# Interface edits in a minibinder against MacB

The target is the macrolide export ATP-binding/permease protein MacB from Bacillota.

Target sequence: MIEISKLNKYYKVGKGKMHALKDIDLTIKDGESLAIQGKSGAGKSTLMHIMGLLDSYDSGSLKIDGQEIKGLSDGKLATIRNQKIGFVMQDFSLLDHKSVIMNVMLPLYFNHKYSFKKMNKLALEALERVGIKEQANKKANQLSGGQRQRVAIARAIISKPEIILADEPTGALDSETSVEIMNLLKELNEKNGITLIVITHDDSVADYCKRKIIVKDGCIVE

Starting binder sequence: GKSPEEQIEDAVKNLPGKDAQVATLRVIEASDRPKELAKVFRDASKDMGIDLSEDRVLRFLKR

A model of the two together, with the target as the first chain:
Amino acid sequence: MIEISKLNKYYKVGKGKMHALKDIDLTIKDGESLAIQGKSGAGKSTLMHIMGLLDSYDSGSLKIDGQEIKGLSDGKLATIRNQKIGFVMQDFSLLDHKSVIMNVMLPLYFNHKYSFKKMNKLALEALERVGIKEQANKKANQLSGGQRQRVAIARAIISKPEIILADEPTGALDSETSVEIMNLLKELNEKNGITLIVITHDDSVADYCKRKIIVKDGCIVE
Amino acid sequence: GKSPEEQIEDAVKNLPGKDAQVATLRVIEASDRPKELAKVFRDASKDMGIDLSEDRVLRFLKR
């Protein structure tokens, strides 16, 4: 469960400040699907980065599963992020010259805890979940945009996160492929109980989520 | 600008874990000092409370 109370964020602009998020109040229950909409520059990405523990905030409260985030060490934040949150980005963030399976393993690969055999098994299971296991040995640069996004989703779920944060997950895809990807994310939410949070400017994408909010000028509006 | 060591330290500190890994691997791969920079990656990650294998970083880059 994500709980945000009176959260504020400022950025430096020259010698002044921009009030990027203004007294945000938001609660997201486990297993919800939420679309965050708004125009470019409205604060959607700022809110997503703060919920993803990628950026700090200046005042107010953020709790994840009852744990207050402000004041935690960088190591504790990284641990929570790696265990609880899967990211799906518009640009895929794949290593183009590496195989599909190597890209999917990446969250686990540098950890002594996982044997290579265990990582390979987990990666193949994740690829099967997203319907792209047959492409495991291809290089990422040999894939279509839709196939690359399936790989990115597999990478996001290999650690079995509680939350998926998806930033414009279909923004680089055609409309038919976008439907496929959004149905996949919806299935992960509905069948696996993963909390799904989608950042989008597209109403048709937002309609895949049961709950919608709009961010305008740093505020959540009705 | 920034040295490869500084780029890795900044990425580990300021990016999400998966984006930090991608950015760091690109820096190391472009370098002629992969063993030294893999150690920088391990040390910066350890300062963040993440225990990663320097040998696995090098192994990942080679295949």

All structures and effects on binding described here are computed estimates, and none has been tested by experiment.

## Helices 2 and 4 against target Leu95 and Tyr109

Round 1 changes Arg56 to Ile in helix 4 of the starting binder, which is the first reference. The arginine hydrogen-bonds to the backbone of target Tyr109, Asn111 and Tyr114 and lies against Tyr109, Phe110 and Phe116. The variant is predicted to perform worse than the reference and is dropped. It has no reliable modeled pose, but isoleucine's side chain cannot donate hydrogen bonds, which probably explains the loss.

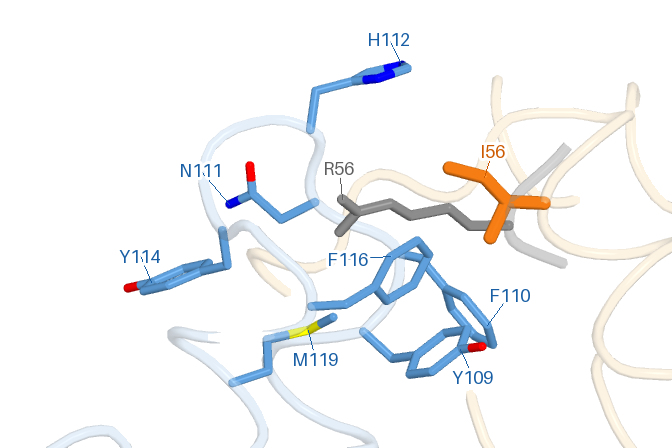
Arg56 to Ile is overlaid on the reference pose, with the old side chain gray, the new one orange, and target residues including Tyr109, Asn111 and Tyr114 blue. Throughout, dashed lines are the polar contacts of just the one model drawn; some don't hold up in repeat predictions, and the text doesn't count them.

Round 2 changes Val22 to Ala in binder helix 2, where the valine rests on target Leu95. The computed verdict is reduced binding, so valine stays. The variant cannot be placed with confidence, though a lone methyl group plausibly covers too little of the leucine.

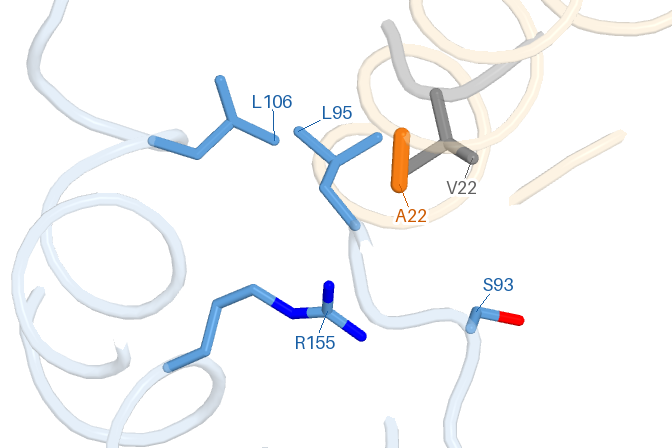
Val22 to Ala is shown with target Ser93, Leu95, Leu106 and Arg155.

Round 3 changes Arg59 to Asp in helix 4, replacing a side chain that leans on target Phe116. Relative to the reference, the edit makes the predicted interaction stronger, and it is carried forward. Asp59 hydrogen-bonds to target Tyr109. A short carboxylate is a good partner for a tyrosine hydroxyl, and this bond may be worth more than the contact made by the flexible arginine.

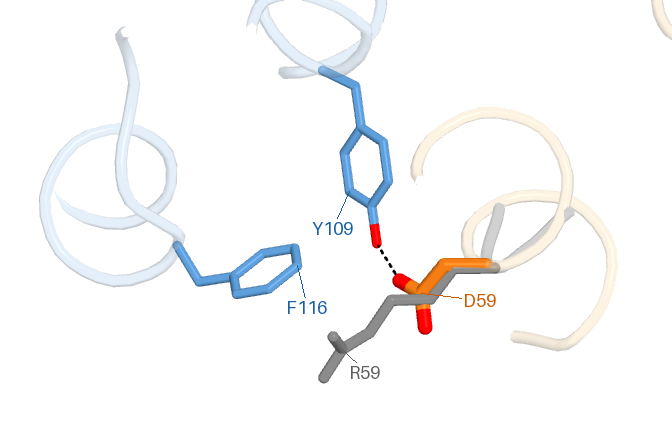
Arg59 to Asp is shown with target Tyr109 and Phe116.

## The surface around target Phe110

Round 4 changes Ser53 to Met in the binder loop before helix 4. The serine shares a backbone-to-backbone hydrogen bond with target Phe110, and it both touches and hydrogen-bonds to target His112. There is reason to expect far weaker binding, and the edit is rejected. No dependable pose emerges, so the contacts leave the cause unexplained.

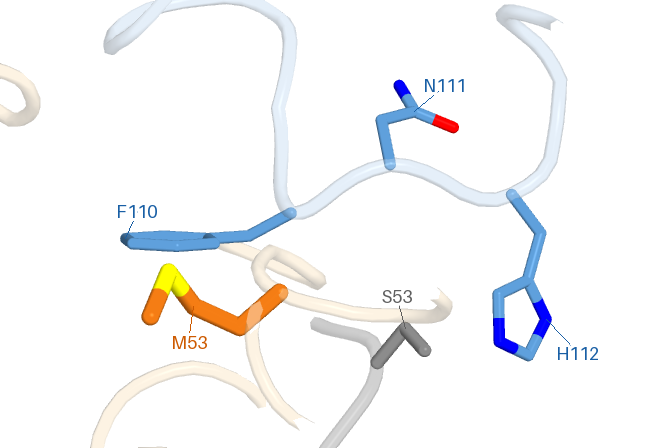
Ser53 to Met is overlaid on the reference pose beside target Phe110, Asn111 and His112.

Round 5 combines Leu15 to Ser, Arg56 to Glu and Phe60 to Tyr. Binder Leu15 only grazes target Leu54 and Arg81, while Arg56 makes the backbone bonds described above. Phe60 sits among target Leu95, Lys98, Met102, Leu106, Tyr109 and Phe110, with its backbone bonded to Lys98. If we introduce these edits, the model gives far looser binding, and none is kept. The pose is uncertain. Glutamate cannot replace arginine as a donor to backbone carbonyls, which is a plausible cause, but the round does not separate the edits.

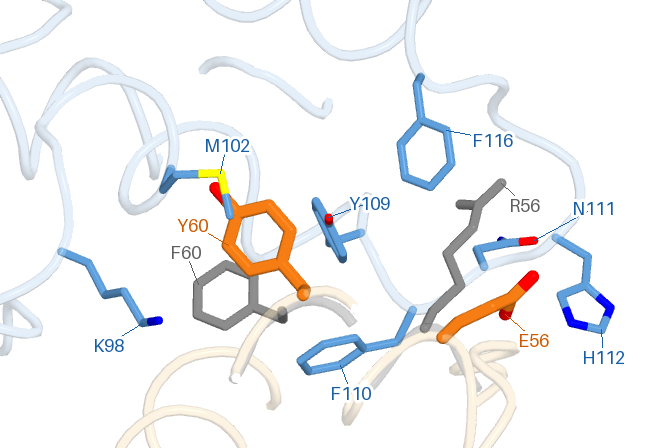
Phe60 to Tyr and Arg56 to Glu are overlaid on the reference pose near target Lys98, Met102, Tyr109 and Phe110.

Round 6 combines Lys18 to Glu, Gln21 to Val and Arg63 to Met. In the reference, Lys18 contacts target Phe87 and Arg155, Gln21 contacts target Leu106 and Phe110, and Arg63 contacts target Met102. What the edits produce is essentially unaltered predicted binding, and the reference stands. Glu18 meets target Pro107 and Arg155, Val21 keeps the glutamine's partners, and Met63 adds target Tyr109 and Phe116. Binder Asp19 trades a hydrogen bond to target Ser93 for a salt bridge with Arg155. Binder Pro16 and Val22 gain packing while Phe41 and Ile50 lose it, so the changes may cancel.

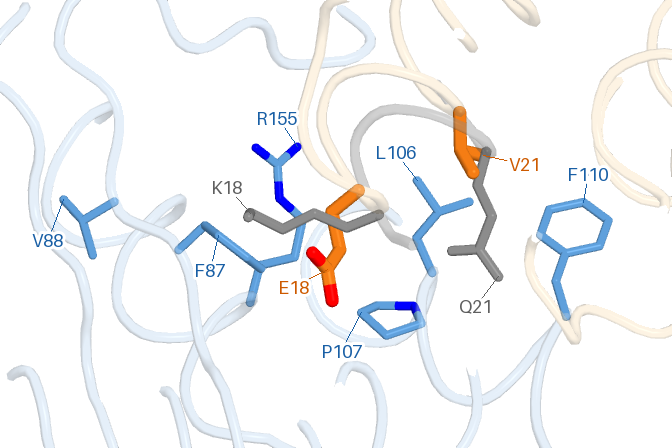
Lys18 to Glu and Gln21 to Val are shown with target Phe87, Leu106, Pro107, Phe110 and Arg155.

Round 7 changes Leu52 to Val, at a binder loop position that presses on target Phe110. The variant is predicted to perform better than the reference and replaces it. Val52 only brushes the ring, while binder Gln21 gains a hydrogen bond to the backbone of target Leu106. The shorter side chain may let its neighbors settle more favorably around Phe110.

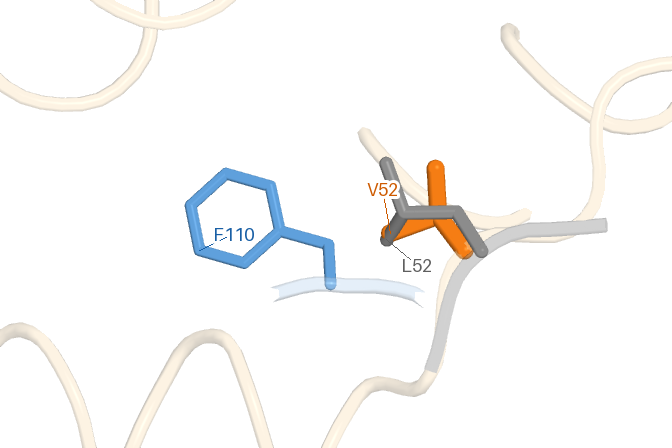
Leu52 to Val is shown with target Phe110.

Round 8 changes Gln21 to His in helix 2. The glutamine makes that backbone bond and lies against target Leu106 and Phe110. The computed verdict is unchanged binding, so glutamine remains. Histidine reproduces both the bond and the packing, which likely explains the tie, although binder Ile/Leu position 25 loses touch with target Leu106.

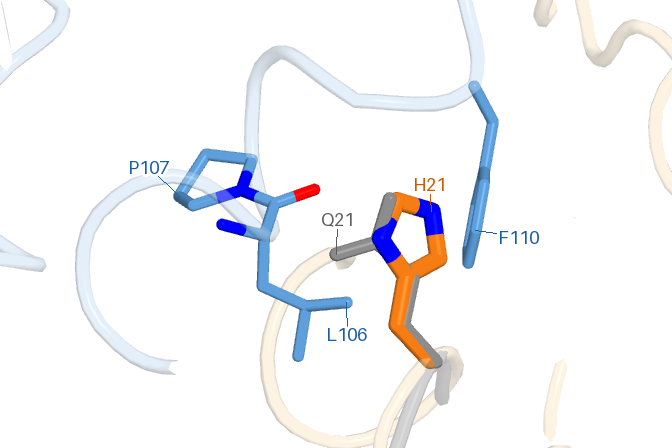
Gln21 to His is shown with target Leu106, Pro107 and Phe110.

## Helix 2 and the patch around target Phe87

Round 9 combines Asp19 to Phe, Leu25 to Ile and Asp51 to Glu. Asp19 hydrogen-bonds to target Ser93, Leu25 contacts target Leu106 and Phe110, and Asp51 just reaches Phe110. Relative to the reference, the set makes the modeled interaction stronger, and all three edits are kept. Phe19 lies on target Phe87, Met89 and Ser93, Ile25 on target Leu95 and Phe110, and Glu51 on target Asn111. Binder Lys18 also reaches target Ala156, while the bonds from Gln21 to target Leu106 and from Ser53 to target His112 disappear. Covering a nonpolar patch with an aromatic ring could outweigh these losses, but no single edit can be credited.

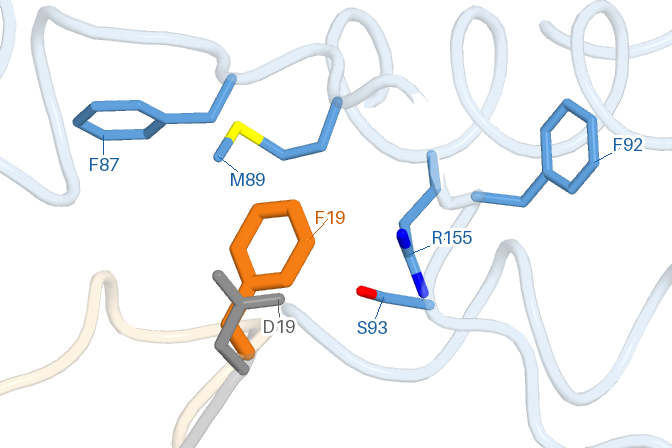
Asp19 to Phe is shown with target Phe87, Met89, Phe92, Ser93 and Arg155.

Round 10 combines Asn14 to Gln, Arg26 to Met and Glu29 to Asp. Asn14 has no persistent target contact, Arg26 hydrogen-bonds to the backbone of target Leu94, and Glu29 skims target Lys98. There is reason to expect far weaker binding, and the set is discarded. None of the new residues holds a contact, and the binder shifts, parting Pro16, Gly17 and Phe19 from target Leu54, Asn82 and Phe87, respectively. The arginine may anchor helix 2, although its edit is not tested alone.

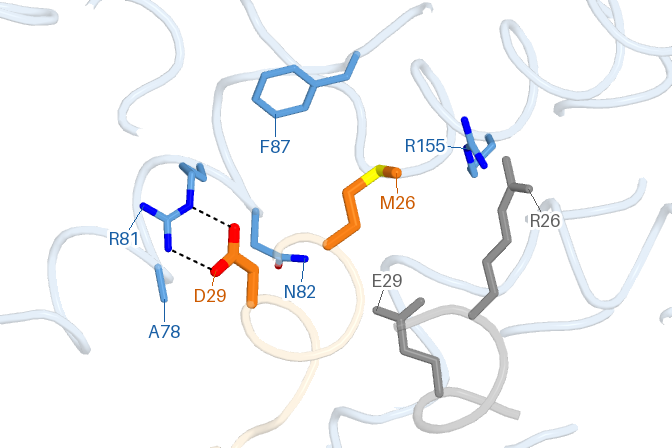
Arg26 to Met and Glu29 to Asp are shown with the reference binder overlaid on the new pose, alongside target Arg81, Asn82 and Phe87.

Round 11 changes Gly17 to Asn at the start of helix 2, where the binder backbone hydrogen-bonds to target Asn82. If we introduce this edit, predicted binding holds steady, and glycine is retained. Asn17 preserves the bond and adds packing against Asn82, apparently to little benefit.

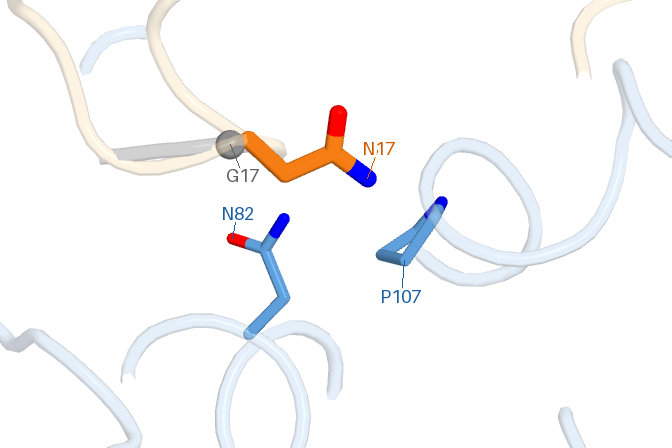
Gly17 to Asn is shown with target Asn82 and Pro107.

Round 12 changes Lys18 to Pro, replacing a side chain that now touches target Pro107 and Ala156. What the edit produces is far tighter predicted binding, and the variant becomes the reference. Pro18 sits against target Pro107 and Arg155, though binder Gly17 loses its bond to target Asn82. Proline suits the first turn of a helix and may stiffen it while presenting a compact nonpolar surface. Removing a positive charge near Arg155 could also help, but the set containing Glu18 in round 6 does that without a net gain.

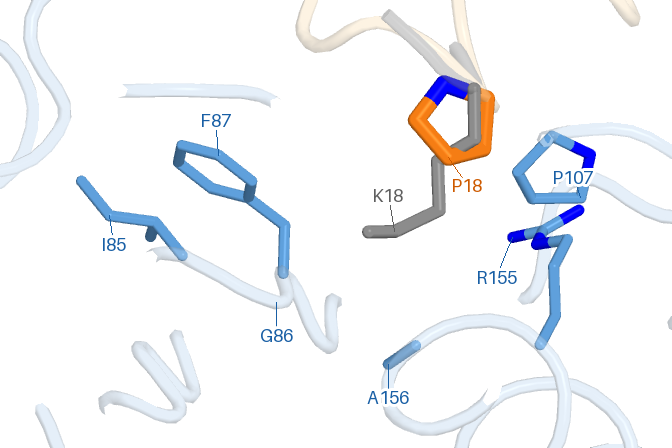
Lys18 to Pro is shown with target Phe87, Pro107, Arg155 and Ala156.

## Helix 4 and its preceding loop, from target Met102 to His112

Round 13 combines Phe19 to Val, Ser53 to Asp and Arg56 to Asp. Phe19 covers target Phe87, Met89 and Ser93, Ser53 pairs with the backbone of target Phe110, and Arg56 bonds to the backbone of target Tyr109, Asn111 and Tyr114. The variant is predicted to perform worse than the reference and is set aside. Val19 no longer reaches Phe87, while Asp53 keeps the backbone bond and touches target His112. Asp56 hydrogen-bonds to His112 in place of the arginine's partners, and binder Glu51 and Asp55 lose contacts. Both the smaller side chain at 19 and the missing arginine may contribute.

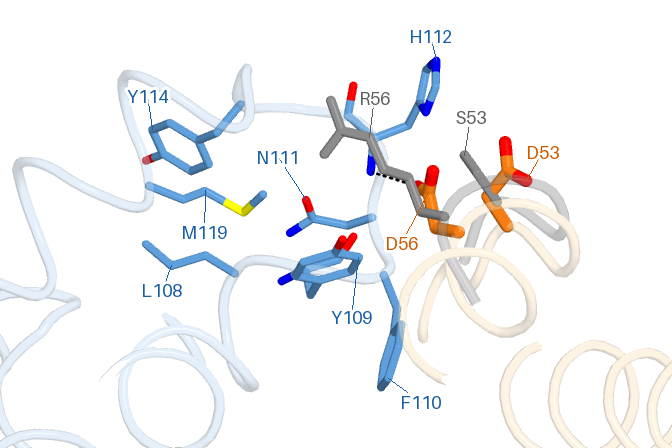
Arg56 to Asp and Ser53 to Asp are shown with target Tyr109, Phe110, Asn111, His112 and Tyr114.

Round 14 changes Ser53 to Tyr, at the position whose backbone bonds to target Phe110. The computed verdict is unchanged binding, and serine stays. Tyr53 keeps the bond and lies against target Asn111 and His112, while binder Glu51 loses Asn111, perhaps an even exchange. Since tyrosine fits, size alone is unlikely to explain the methionine result in round 4.

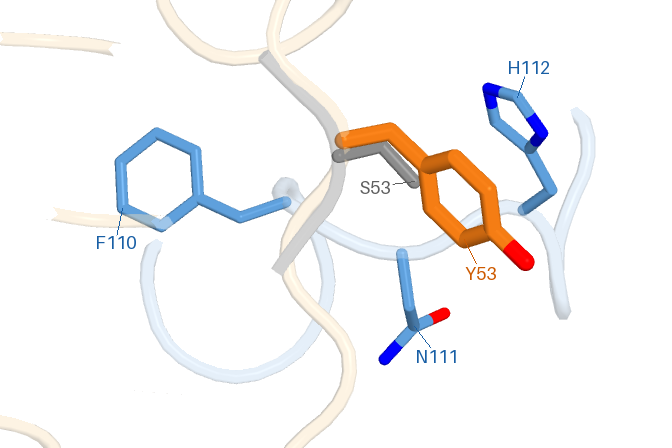
Ser53 to Tyr is shown with target Phe110, Asn111 and His112.

Round 15 changes Phe60 to Tyr alone, in the largely nonpolar site that includes target Leu95, Met102, Leu106 and Phe110. Relative to the reference, the modeled interaction is neither stronger nor weaker, so phenylalanine remains. Tyr60 keeps the ring's contacts and adds a hydrogen bond to the backbone of Met102, while binder Glu51 and Arg56 lose packing on target Asn111. The new bond may only repay the cost of taking a hydroxyl out of water. This tolerance points toward the other edits in round 5 as the source of that loss.

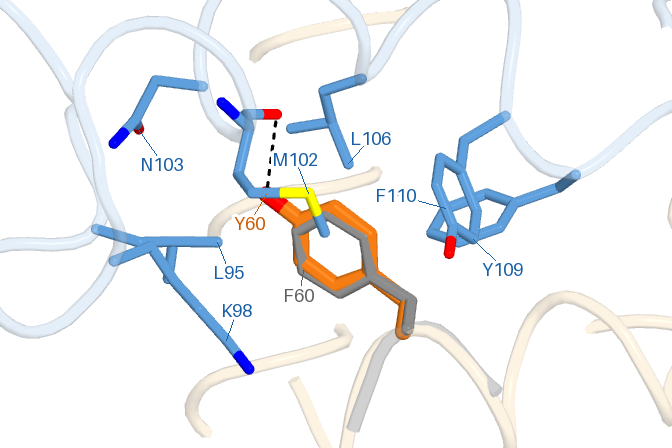
Phe60 to Tyr is shown with target Leu95, Lys98, Met102, Leu106, Tyr109 and Phe110.

## Helices 3 and 4 near target Asp74 and His112

Round 16 combines Met48 to Arg, Asp55 to Tyr and Phe60 to Tyr. Met48 lightly touches target Asp74, Gly75 and Ala78, Asp55 hydrogen-bonds to target His112, and Phe60 fills the site just described. There is reason to expect about the same binding, and the reference is kept. Arg48 forms a salt bridge with Asp74, Tyr55 finds no lasting partner, and Tyr60 again bonds to the backbone of target Met102. Binder Glu51, Val52 and Arg56 also shed some packing, so the losses plausibly offset the new bonds.

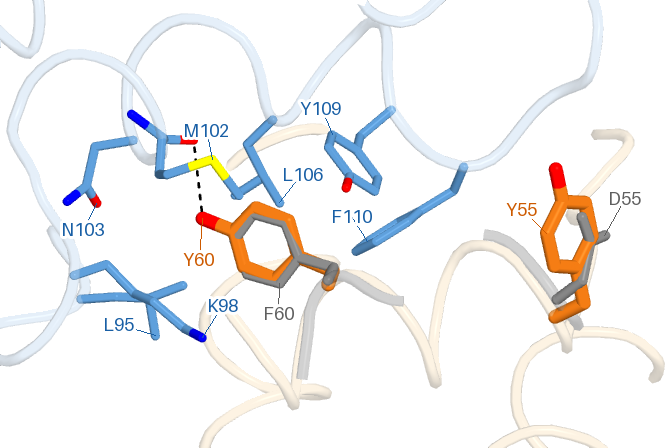
Phe60 to Tyr and Asp55 to Tyr are shown with target Lys98, Met102, Tyr109 and Phe110.

Round 17 changes Asp47 to Glu in binder helix 3, where the aspartate makes marginal contact with target Asp74. If we introduce this edit, modeled binding stays level, and it is not adopted. Glu47 has no stable target contact, suggesting that the position contributes little.

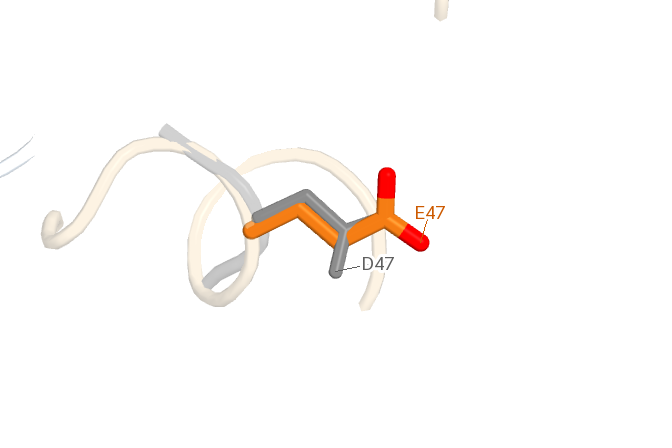
Asp47 to Glu is shown with no target residue near enough to draw.

Round 18 changes Met48 to Tyr, replacing the side chain that grazes target Asp74, Gly75 and Ala78. What the edit produces is unaltered predicted binding, and methionine stays. Tyr48 rests on Asp74, but as with the arginine in round 16, closer contact here seems to add little.

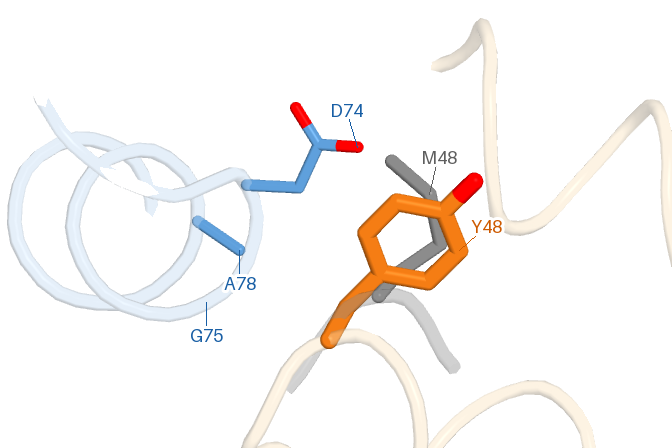
Met48 to Tyr is shown with target Asp74, Gly75 and Ala78.

## The interface as a whole

The best design is the reference established in round 12, which is predicted to bind far better than the start and has a confidently modeled interface. It carries Lys18 to Pro, Asp19 to Phe, Leu25 to Ile, Asp51 to Glu, Leu52 to Val and Arg59 to Asp.

Final binder sequence: GKSPEEQIEDAVKNLPGPFAQVATIRVIEASDRPKELAKVFRDASKDMGIEVSEDRVLDFLKR

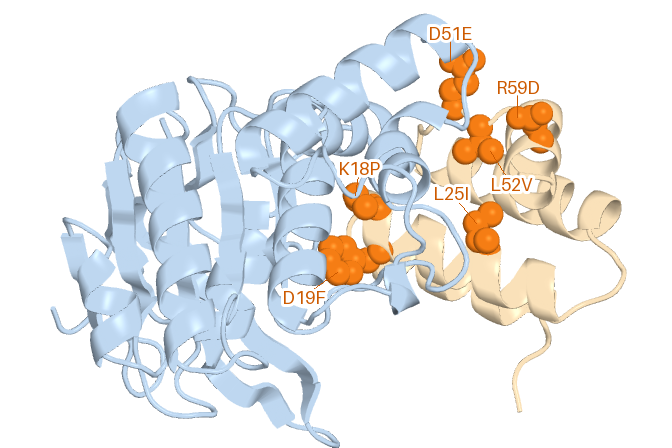
The whole final complex is shown with the target pale blue, the binder pale orange, and the side chains that differ from the start as orange spheres.

The predictions favor a nonpolar center over target Leu95, Leu106 and Phe110, supplied by binder Val22, Ile25, Phe41, Val52, Val57 and an aromatic ring at 60, either Phe or Tyr. Size matters locally, since valine is preferred to alanine at 22 and to leucine at 52. At the start of helix 2, they favor Pro18 against target Pro107 and Arg155. Phe19 over target Phe87 and Met89 also appears useful, though its support comes only from combined edits.

Around this center, the models favor arginines that bond to the target's backbone, most clearly binder Arg56 and probably Arg26, along with Asp59 as a partner for target Tyr109. They argue against replacing those arginines with nonpolar residues, against sets that put an acid at 56, and against methionine at 53, where serine and tyrosine both preserve the backbone bond to target Phe110. Extra contacts from binder positions 17 and 48 bring no predicted gain.